# Side-chain substitutions in a minibinder against a Cytophagia DUF7684 protein

## The starting design

The starting design is a helical minibinder of 64 residues, modelled against a DUF7684 domain-containing protein from Cytophagia. The target sequence may represent one domain of that protein.

Target: MKFLGTYLRTEREVYYASTKDQNWEKDLPIDNWLLVAIVDQEDEQLWEQVTEVCLNHHVTYICTLGKACEKLHDWFDESILIRRFNLGLPTDHENDFEYEPMTTWHNQFEEGFWFALNTAYDEYVDINKVICIDMTHEEHSELLSELLFKINEGGLPSD

Starting binder: MEKVNKDLLFKLSMAIEFLADQEPDDEEILDYVRENPEDFEGFTDEEIIYMVKKKIEFLAKALQ

Modelled complex:
Amino acid sequence: MKFLGTYLRTEREVYYASTKDQNWEKDLPIDNWLLVAIVDQEDEQLWEQVTEVCLNHHVTYICTLGKACEKLHDWFDESILIRRFNLGLPTDHENDFEYEPMTTWHNQFEEGFWFALNTAYDEYVDINKVICIDMTHEEHSELLSELLFKINEGGLPSD
Amino acid sequence: MEKVNKDLLFKLSMAIEFLADQEPDDEEILDYVRENPEDFEGFTDEEIIYMVKKKIEFLAKALQ
Repeated sequence: MKFLGTYLRTEREVYYASTKDQNWEKDLPIDNWLLVAIVDQEDEQLWEQVTEVCLNHHVTYICTLGKACEKLHDWFDESILIRRFNLGLPTDHENDFEYEPMTTWHNQFEEGFWFALNTAYDEYVDINKVICIDMTHEEHSELLSELLFKINEGGLPSD
Repeated sequence: MEKVNKDLLFKLSMAIEFLADQEPDDEEILDYVRENPEDFEGFTDEEIIYMVKKKIEFLAKALQ
């Protein structure tokens, strides 16, 4: 897992991993972290694997980016609900069980990353780490590192 | 850049949601910020306007 830097405002440490690496999950945190998932294509087997790993690691907040971001967001929401049902937990929203991650999807890549650094929060759990998981065939670590630098200087995302 | 902790993010989130529900223009946003500066500590006027507008967009998507 590659360290990209720290966002100074929220003190969130930012890391990058690619699902092309066989041990991408090795150093994944077990609490106090937010997922930025970058996804361009539907891949049911990969999506099942990533979702299971992230939920087993108690992800606090999930932001999806890329061409298939809305579909992966829906996949996470369905998986969270099914998981709660299989564990015998309440599935109504009134209790909001603070162990359930929030999910958002972002059609604008830079806006979604800015949101993950600045806006995403949980009422009960601190978010200390942002883990960018690249589920594409591309390499986004340098792009994200440069974007983090721009945001640390006060830059807003462009449309 | 000023550091912002979880308690400030909570107050900010509540203020952004309140503003977004009213679909304000930039001037209305800034008037609210001036009247309630403690809710927006650590963020610039431009960032606050940006966050309100993105919250409006998000809420509109959630209604689909």

The binder's N-terminal loop runs alongside the target, with M1 against target Y7, R9 and N152, K3 paired with target E11, and V4 making a backbone hydrogen bond with target R9. On helix 1, K6 forms a salt bridge with target D126, while L9, F10 and S13 gather around target Y121. Binder G42, F43 and E47 converge on target R9. Along helix 3, E46, E47, Y50 and M51 cover a patch formed by target W114, L156 and P157, while K54 lies beside target E111 and K61 against target W105.

All structures and effects on binding described here are computed, and none is measured. Each design is made from, and compared with, the best so far, called the incumbent.

## E17D+K55R

Predicted binding is stronger with E17D+K55R. Neither position, on helices 1 and 3 respectively, keeps steady contact with the target before or after, and both retain their charge. The contacts do not explain the gain, which cannot be assigned to either substitution. This design becomes the incumbent.

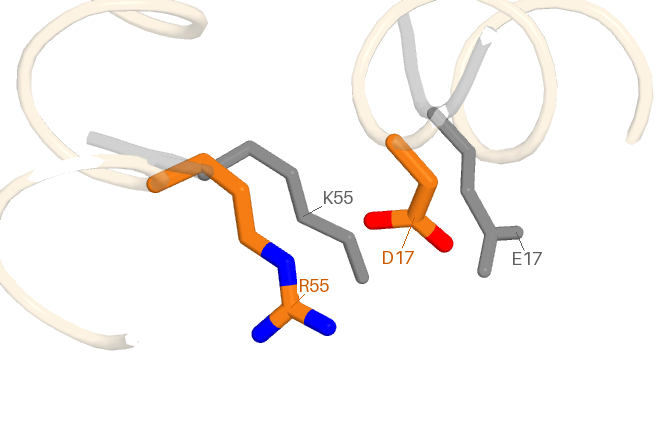
E17D+K55R, with old side chains in gray and new ones in orange; target residues, blue in the close-ups, are too distant to appear here. These views use one predicted model apiece and draw its polar contacts as dashes; some don't hold up in repeat predictions, and the text doesn't count them.

## K6R+E57T

With K6R+E57T, computed binding goes down sharply. Lysine 6 lies along target E123, V125 and D126. Arginine leaves V125 but forms a hydrogen bond to the E123 backbone and a salt bridge with D126. On helix 3, threonine loses the faint contact of E57 with target Q108, and elsewhere binder G42 loses its hydrogen bond to target R9. Attractive local bonds thus need not improve the whole interface, though either substitution could be responsible. Neither is kept.

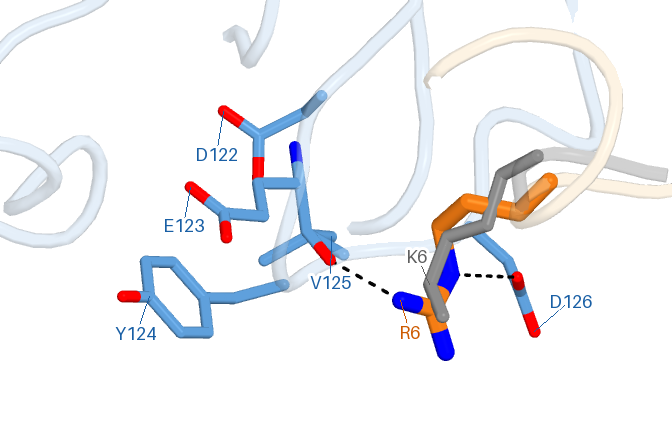
K6R beside target D122, E123, Y124, V125 and D126.

## F58E

F58E is computed to be favorable. The phenylalanine on helix 3 rests against target W105, whereas glutamate only grazes target T104 and F115. Giving up an aromatic contact would ordinarily be a cost, and no new bond accounts for the gain. One possibility is that this position suits a polar side chain better than a bulky hydrophobic ring. F58E is carried forward.

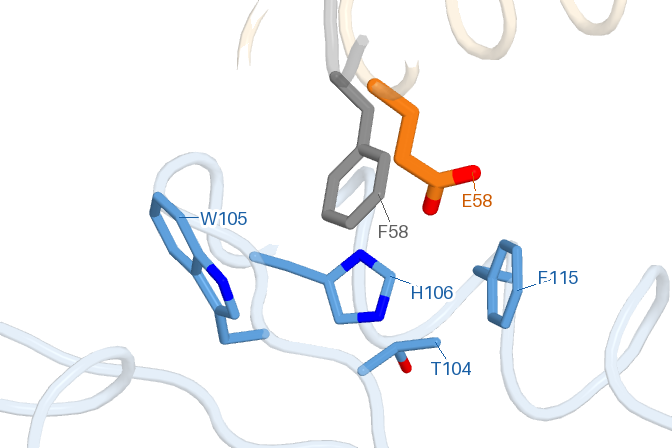
F58E with target T104, W105, H106 and F115.

## F18Y

F18Y leaves predicted binding essentially unchanged. Neither ring at this helix 1 position engages the target consistently, so the added hydroxyl appears to have no partner there. The incumbent keeps F18.

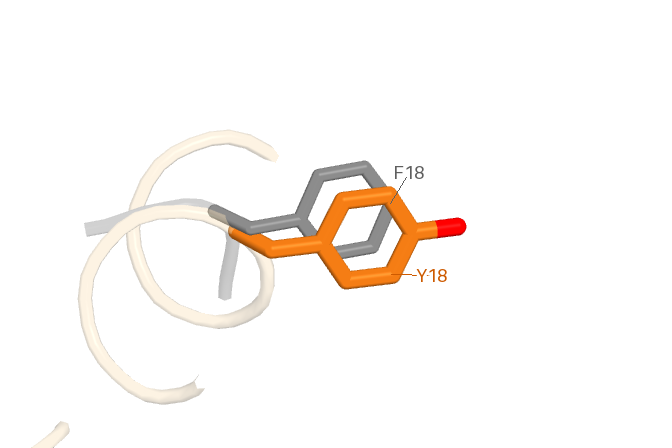
F18Y, with no target residue near enough to be drawn.

## M51I

The modelled interface deteriorates markedly with M51I. Both side chains touch target W114, but binder F43 loses contact with target N118, and binder K54 loses its hydrogen bond to target Q108. Methionine is flexible and unbranched, while isoleucine carries its bulk close to the backbone. That shape may alter how helix 3 sits, even though the position remains hydrophobic. M51 stays.

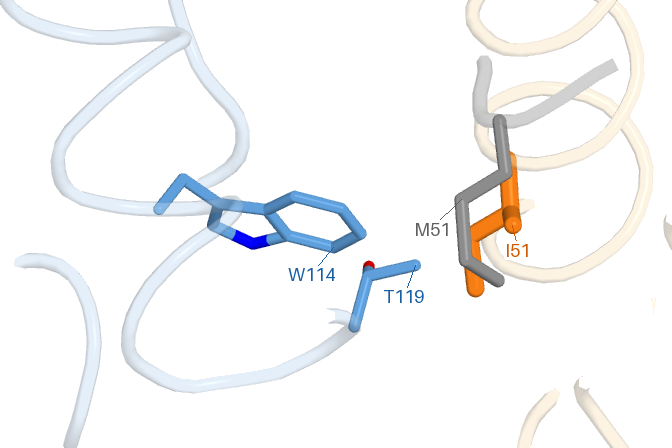
M51I next to target W114 and T119.

## K6Q

K6Q is expected to hurt binding substantially. In the incumbent, the lysine lies against target Y124 and D126 and forms a salt bridge with the latter. The shorter, neutral glutamine retains only a simple contact with D126. Lysine's reach and charge probably both suit this acidic loop, although charge alone did not protect the earlier design containing arginine. The lysine is retained.

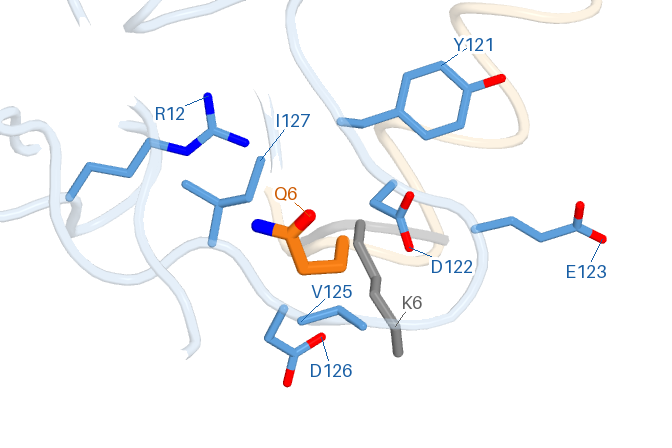
K6Q amid target R12, Y121, D122, E123, V125, D126 and I127.

## V4I+E46P+Y50K

V4I+E46P+Y50K is computed to be highly unfavorable, and the binder can no longer be placed reliably on the target. In the incumbent, V4 lies against target R9, E46 touches target L156, and Y50 spans target W114, L156 and P157. Proline could disturb helix 3, and lysine puts a charge where a ring covered hydrophobic surface. These possibilities cannot be separated from any effect of the larger isoleucine, and all three substitutions are discarded.

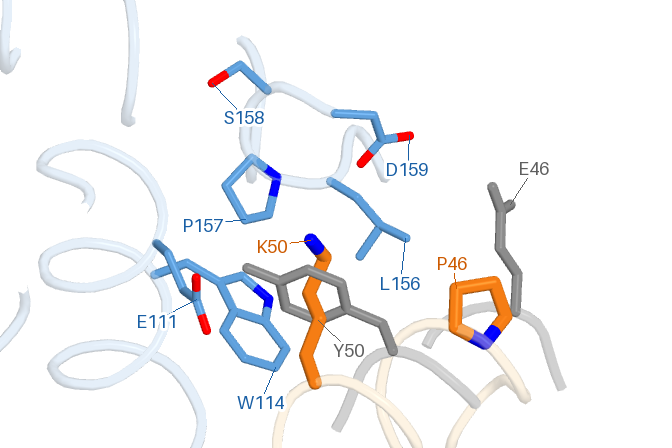
Y50K and E46P facing target E111, W114, L156, P157, S158 and D159.

## K6M+E58V

Predicted binding is much weaker with K6M+E58V, and the binder's position becomes uncertain. Methionine cannot reproduce the salt bridge from K6 to target D126, while valine, a poor helix former, replaces a glutamate at the fringe of target T104 and F115. The result with K6Q makes position 6 a reasonable suspect, but valine may contribute. The incumbent stands.

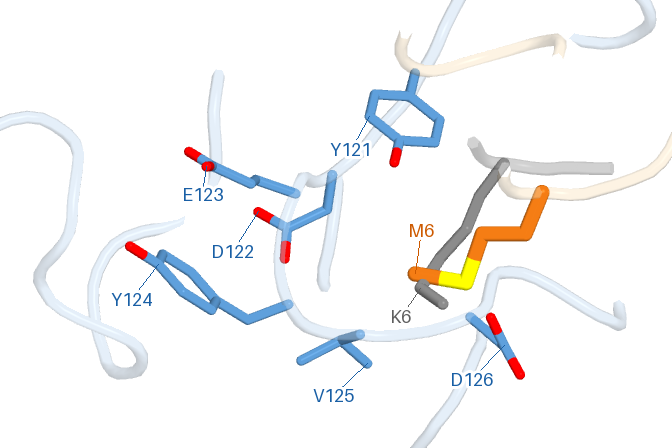
K6M alongside the target loop from Y121 to D126.

## S13N

The modelled interface improves with S13N. Serine on helix 1 touches target Y121; asparagine preserves that contact and adds a hydrogen bond to the backbone of target T119. Its longer amide side chain plausibly reaches a partner that serine cannot. The gain comes despite the loss of the salt bridge between binder K6 and target D126, suggesting that this bond is not the whole of lysine's value. S13N joins the incumbent.

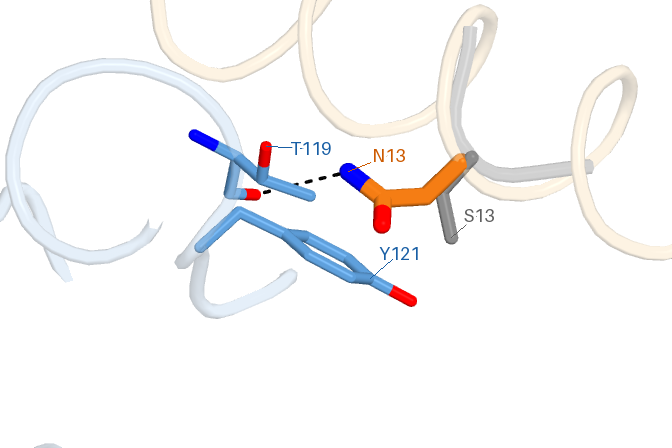
S13N with target T119 and Y121.

## N13A+G42E

N13A+G42E sends computed binding steeply down, leaving no dependable arrangement of the complex. Alanine cannot make the side-chain hydrogen bond to target T119 and offers less surface to target Y121. Binder G42 bonds to target R9 through its backbone, and its loop may need a conformation that glutamate adopts less readily. Either change could be costly, and both are dropped.

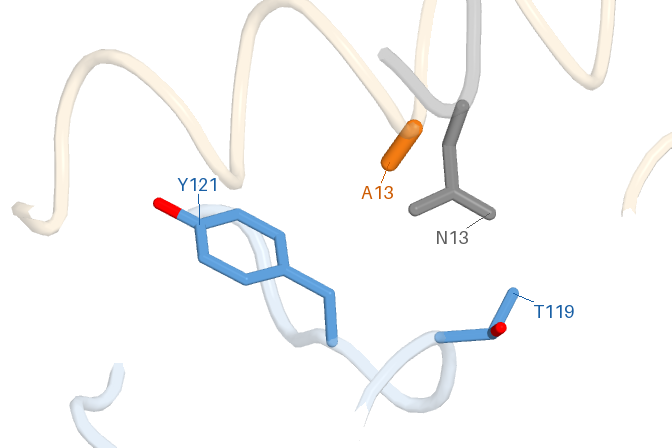
N13A near target T119 and Y121.

## L8D+E41K+E46K

L8D+E41K+E46K is expected to help binding. Positions 8, on helix 1, and 41, in a loop, have no lasting target contact in either form. At position 46, lysine keeps the contact with target L156 and adds a salt bridge to target D159, a partner that would repel glutamate. Binder K54 exchanges its hydrogen bond with target Q108 for a salt bridge with target E111, and binder E58 no longer sits close to the like charge of E111.

Better charge matching is a plausible explanation, although no design isolates E46K. All three substitutions are carried forward.

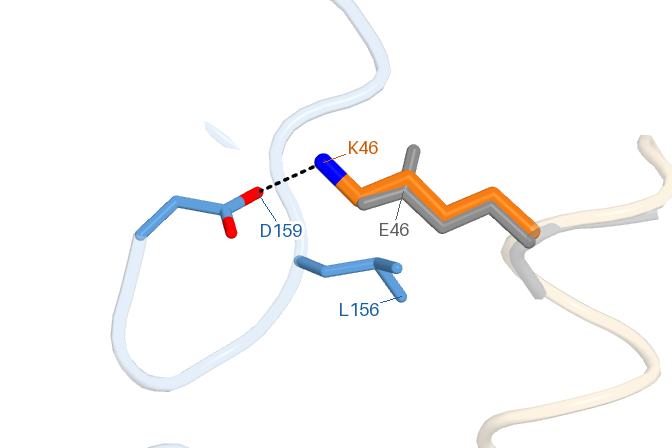
E46K beside target L156 and D159.

## M1V+K3H

M1V+K3H is computed to be strongly unfavorable. Valine keeps methionine's contacts with target Y7, L8, R9 and N152, and adds a backbone hydrogen bond with N152. Histidine still touches target E11 but, being shorter and mostly neutral, lacks lysine's salt bridge. Further along, binder K6 loses contact with target D126 and binder N13 loses its bond to target T119. The pair may shift helix 1 as well as the terminal loop, and it is not adopted.

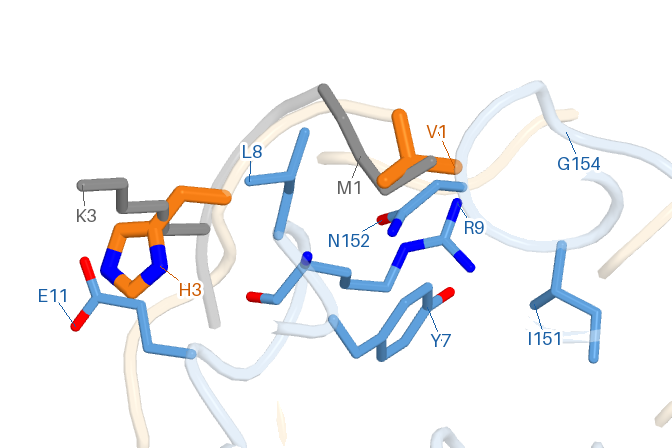
M1V+K3H with target Y7, L8, R9, E11, I151, N152 and G154.

## L9M+F43L

With L9M+F43L, predicted binding is far weaker and no well-defined binding mode emerges. In the incumbent, L9 rests against target Y121, and F43 against target R9 and N118. Both replacements are hydrophobic, but methionine changes the shape presented to the tyrosine, and leucine removes a flat ring beside the arginine. Shape probably matters at one or both sites. L9 and F43 remain.

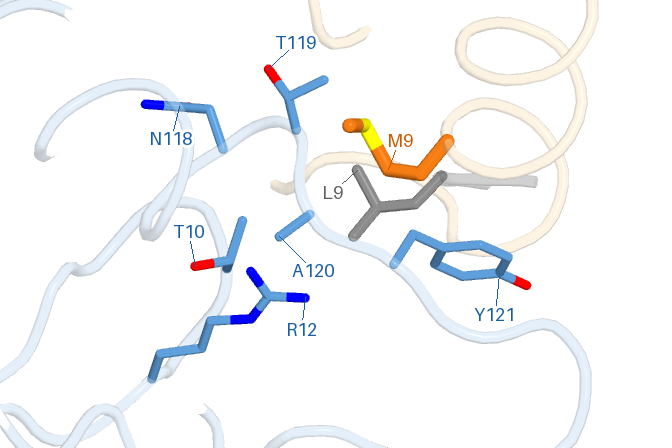
L9M among target T10, R12, N118, T119, A120 and Y121.

## Y50T

Y50T causes the modelled interface to deteriorate severely. Tyrosine covers target W114, L156 and P157, whereas the small threonine reaches only P157. Binder E58 gains a contact with target T104, but binder M1, K6 and N13 lose interactions with target L8, Y124 and T119, respectively. This single substitution suggests that the large ring both covers the hydrophobic patch and helps orient the whole binder. The incumbent keeps Y50.

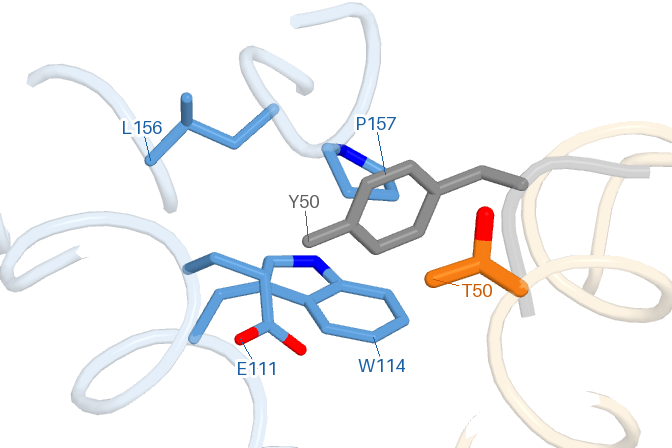
Y50T opposite target E111, W114, L156 and P157.

## K61F

K61F is computed to be roughly neutral. Near the end of helix 3, phenylalanine maintains lysine's contact with target W105 and also touches target E70. Either a ring or lysine's hydrocarbon chain can apparently lie against this tryptophan, and the extra contact brings no clear benefit. K61 is retained.

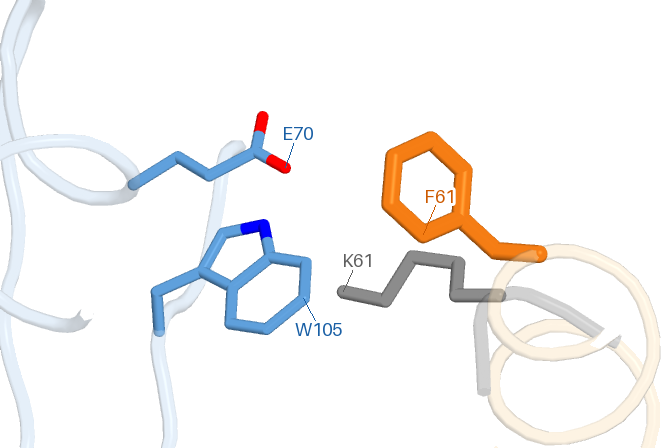
K61F with target E70 and W105.

## E58H

Computed binding holds about level with E58H. Glutamate only brushes target F115, while histidine contacts target H106 and forms a hydrogen bond with target E111. Binder K54 regains its bond to target Q108, but the salt bridges from binder K46 to target D159 and from K54 to E111 disappear. Gains and losses may cancel, and a negative charge seems unnecessary at position 58. The incumbent keeps E58.

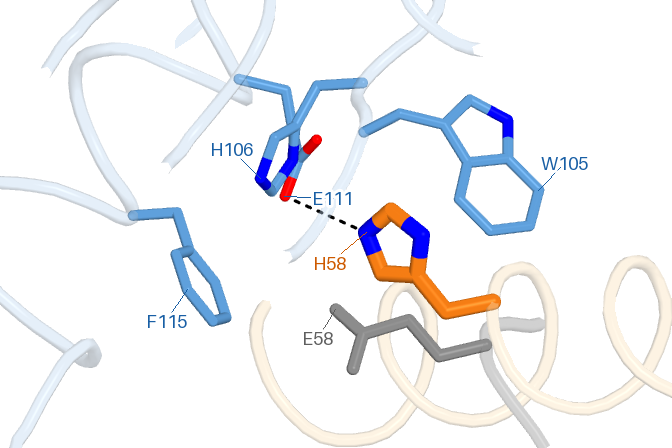
E58H near target W105, H106, E111 and F115.

## L63A

L63A makes little difference to predicted binding. Neither leucine nor alanine at this C-terminal position has a persistent target contact, so shortening the side chain appears to remove nothing from the interface. The incumbent is unchanged.

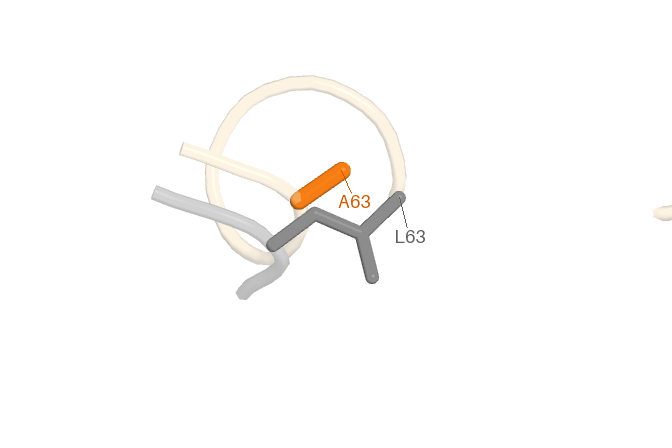
L63A, with no target residue within drawing distance.

## The final design

The best design is the incumbent established by L8D+E41K+E46K, which also carries S13N, E17D, K55R and F58E. Its predicted binding is much stronger than that of the starting design, and its interface is modelled with confidence.

Final binder: MEKVNKDDLFKLNMAIDFLADQEPDDEEILDYVRENPEDFKGFTDKEIIYMVKKRIEELAKALQ

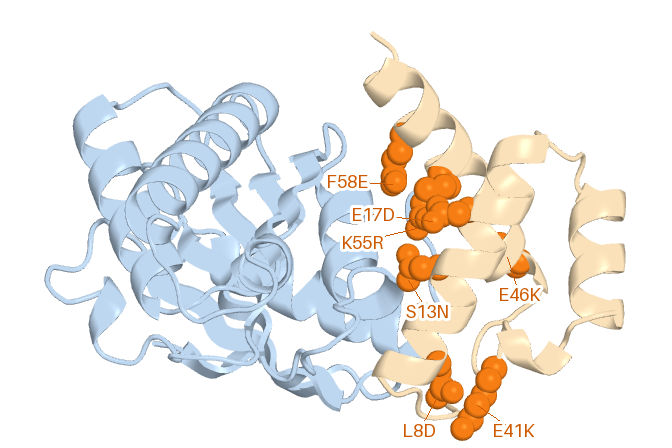
The final complex, with the target in pale blue, the binder in pale orange and side chains that differ from the start as orange spheres.

## What the target wants from a binder

The predictions favor a large aromatic residue at binder position 50, covering target W114, L156 and P157, with an unbranched methionine at 51. On helix 1, they favor lysine at 6 beside the target's acidic loop, and asparagine at 13, bonded to the target T119 backbone. L9 and F10 provide hydrophobic contact with target Y121.

Around target R9, the best model retains V4, G42, F43 and the acidic E47, while lysines at 3, 46 and 54 pair with target E11, D159 and E111. Support for these residues is less direct, since they were changed only in combination or not at all. Position 58 does better in the predictions with glutamate than phenylalanine and accepts histidine, while 18, 61 and 63 tolerate the replacements tried.

The predictions argue against shrinking Y50, branching the side chain at 51, or putting glutamine at 6. They also discourage assuming that similar chemistry makes a substitution safe, or that a new hydrogen bond is a gain when contacts elsewhere are lost.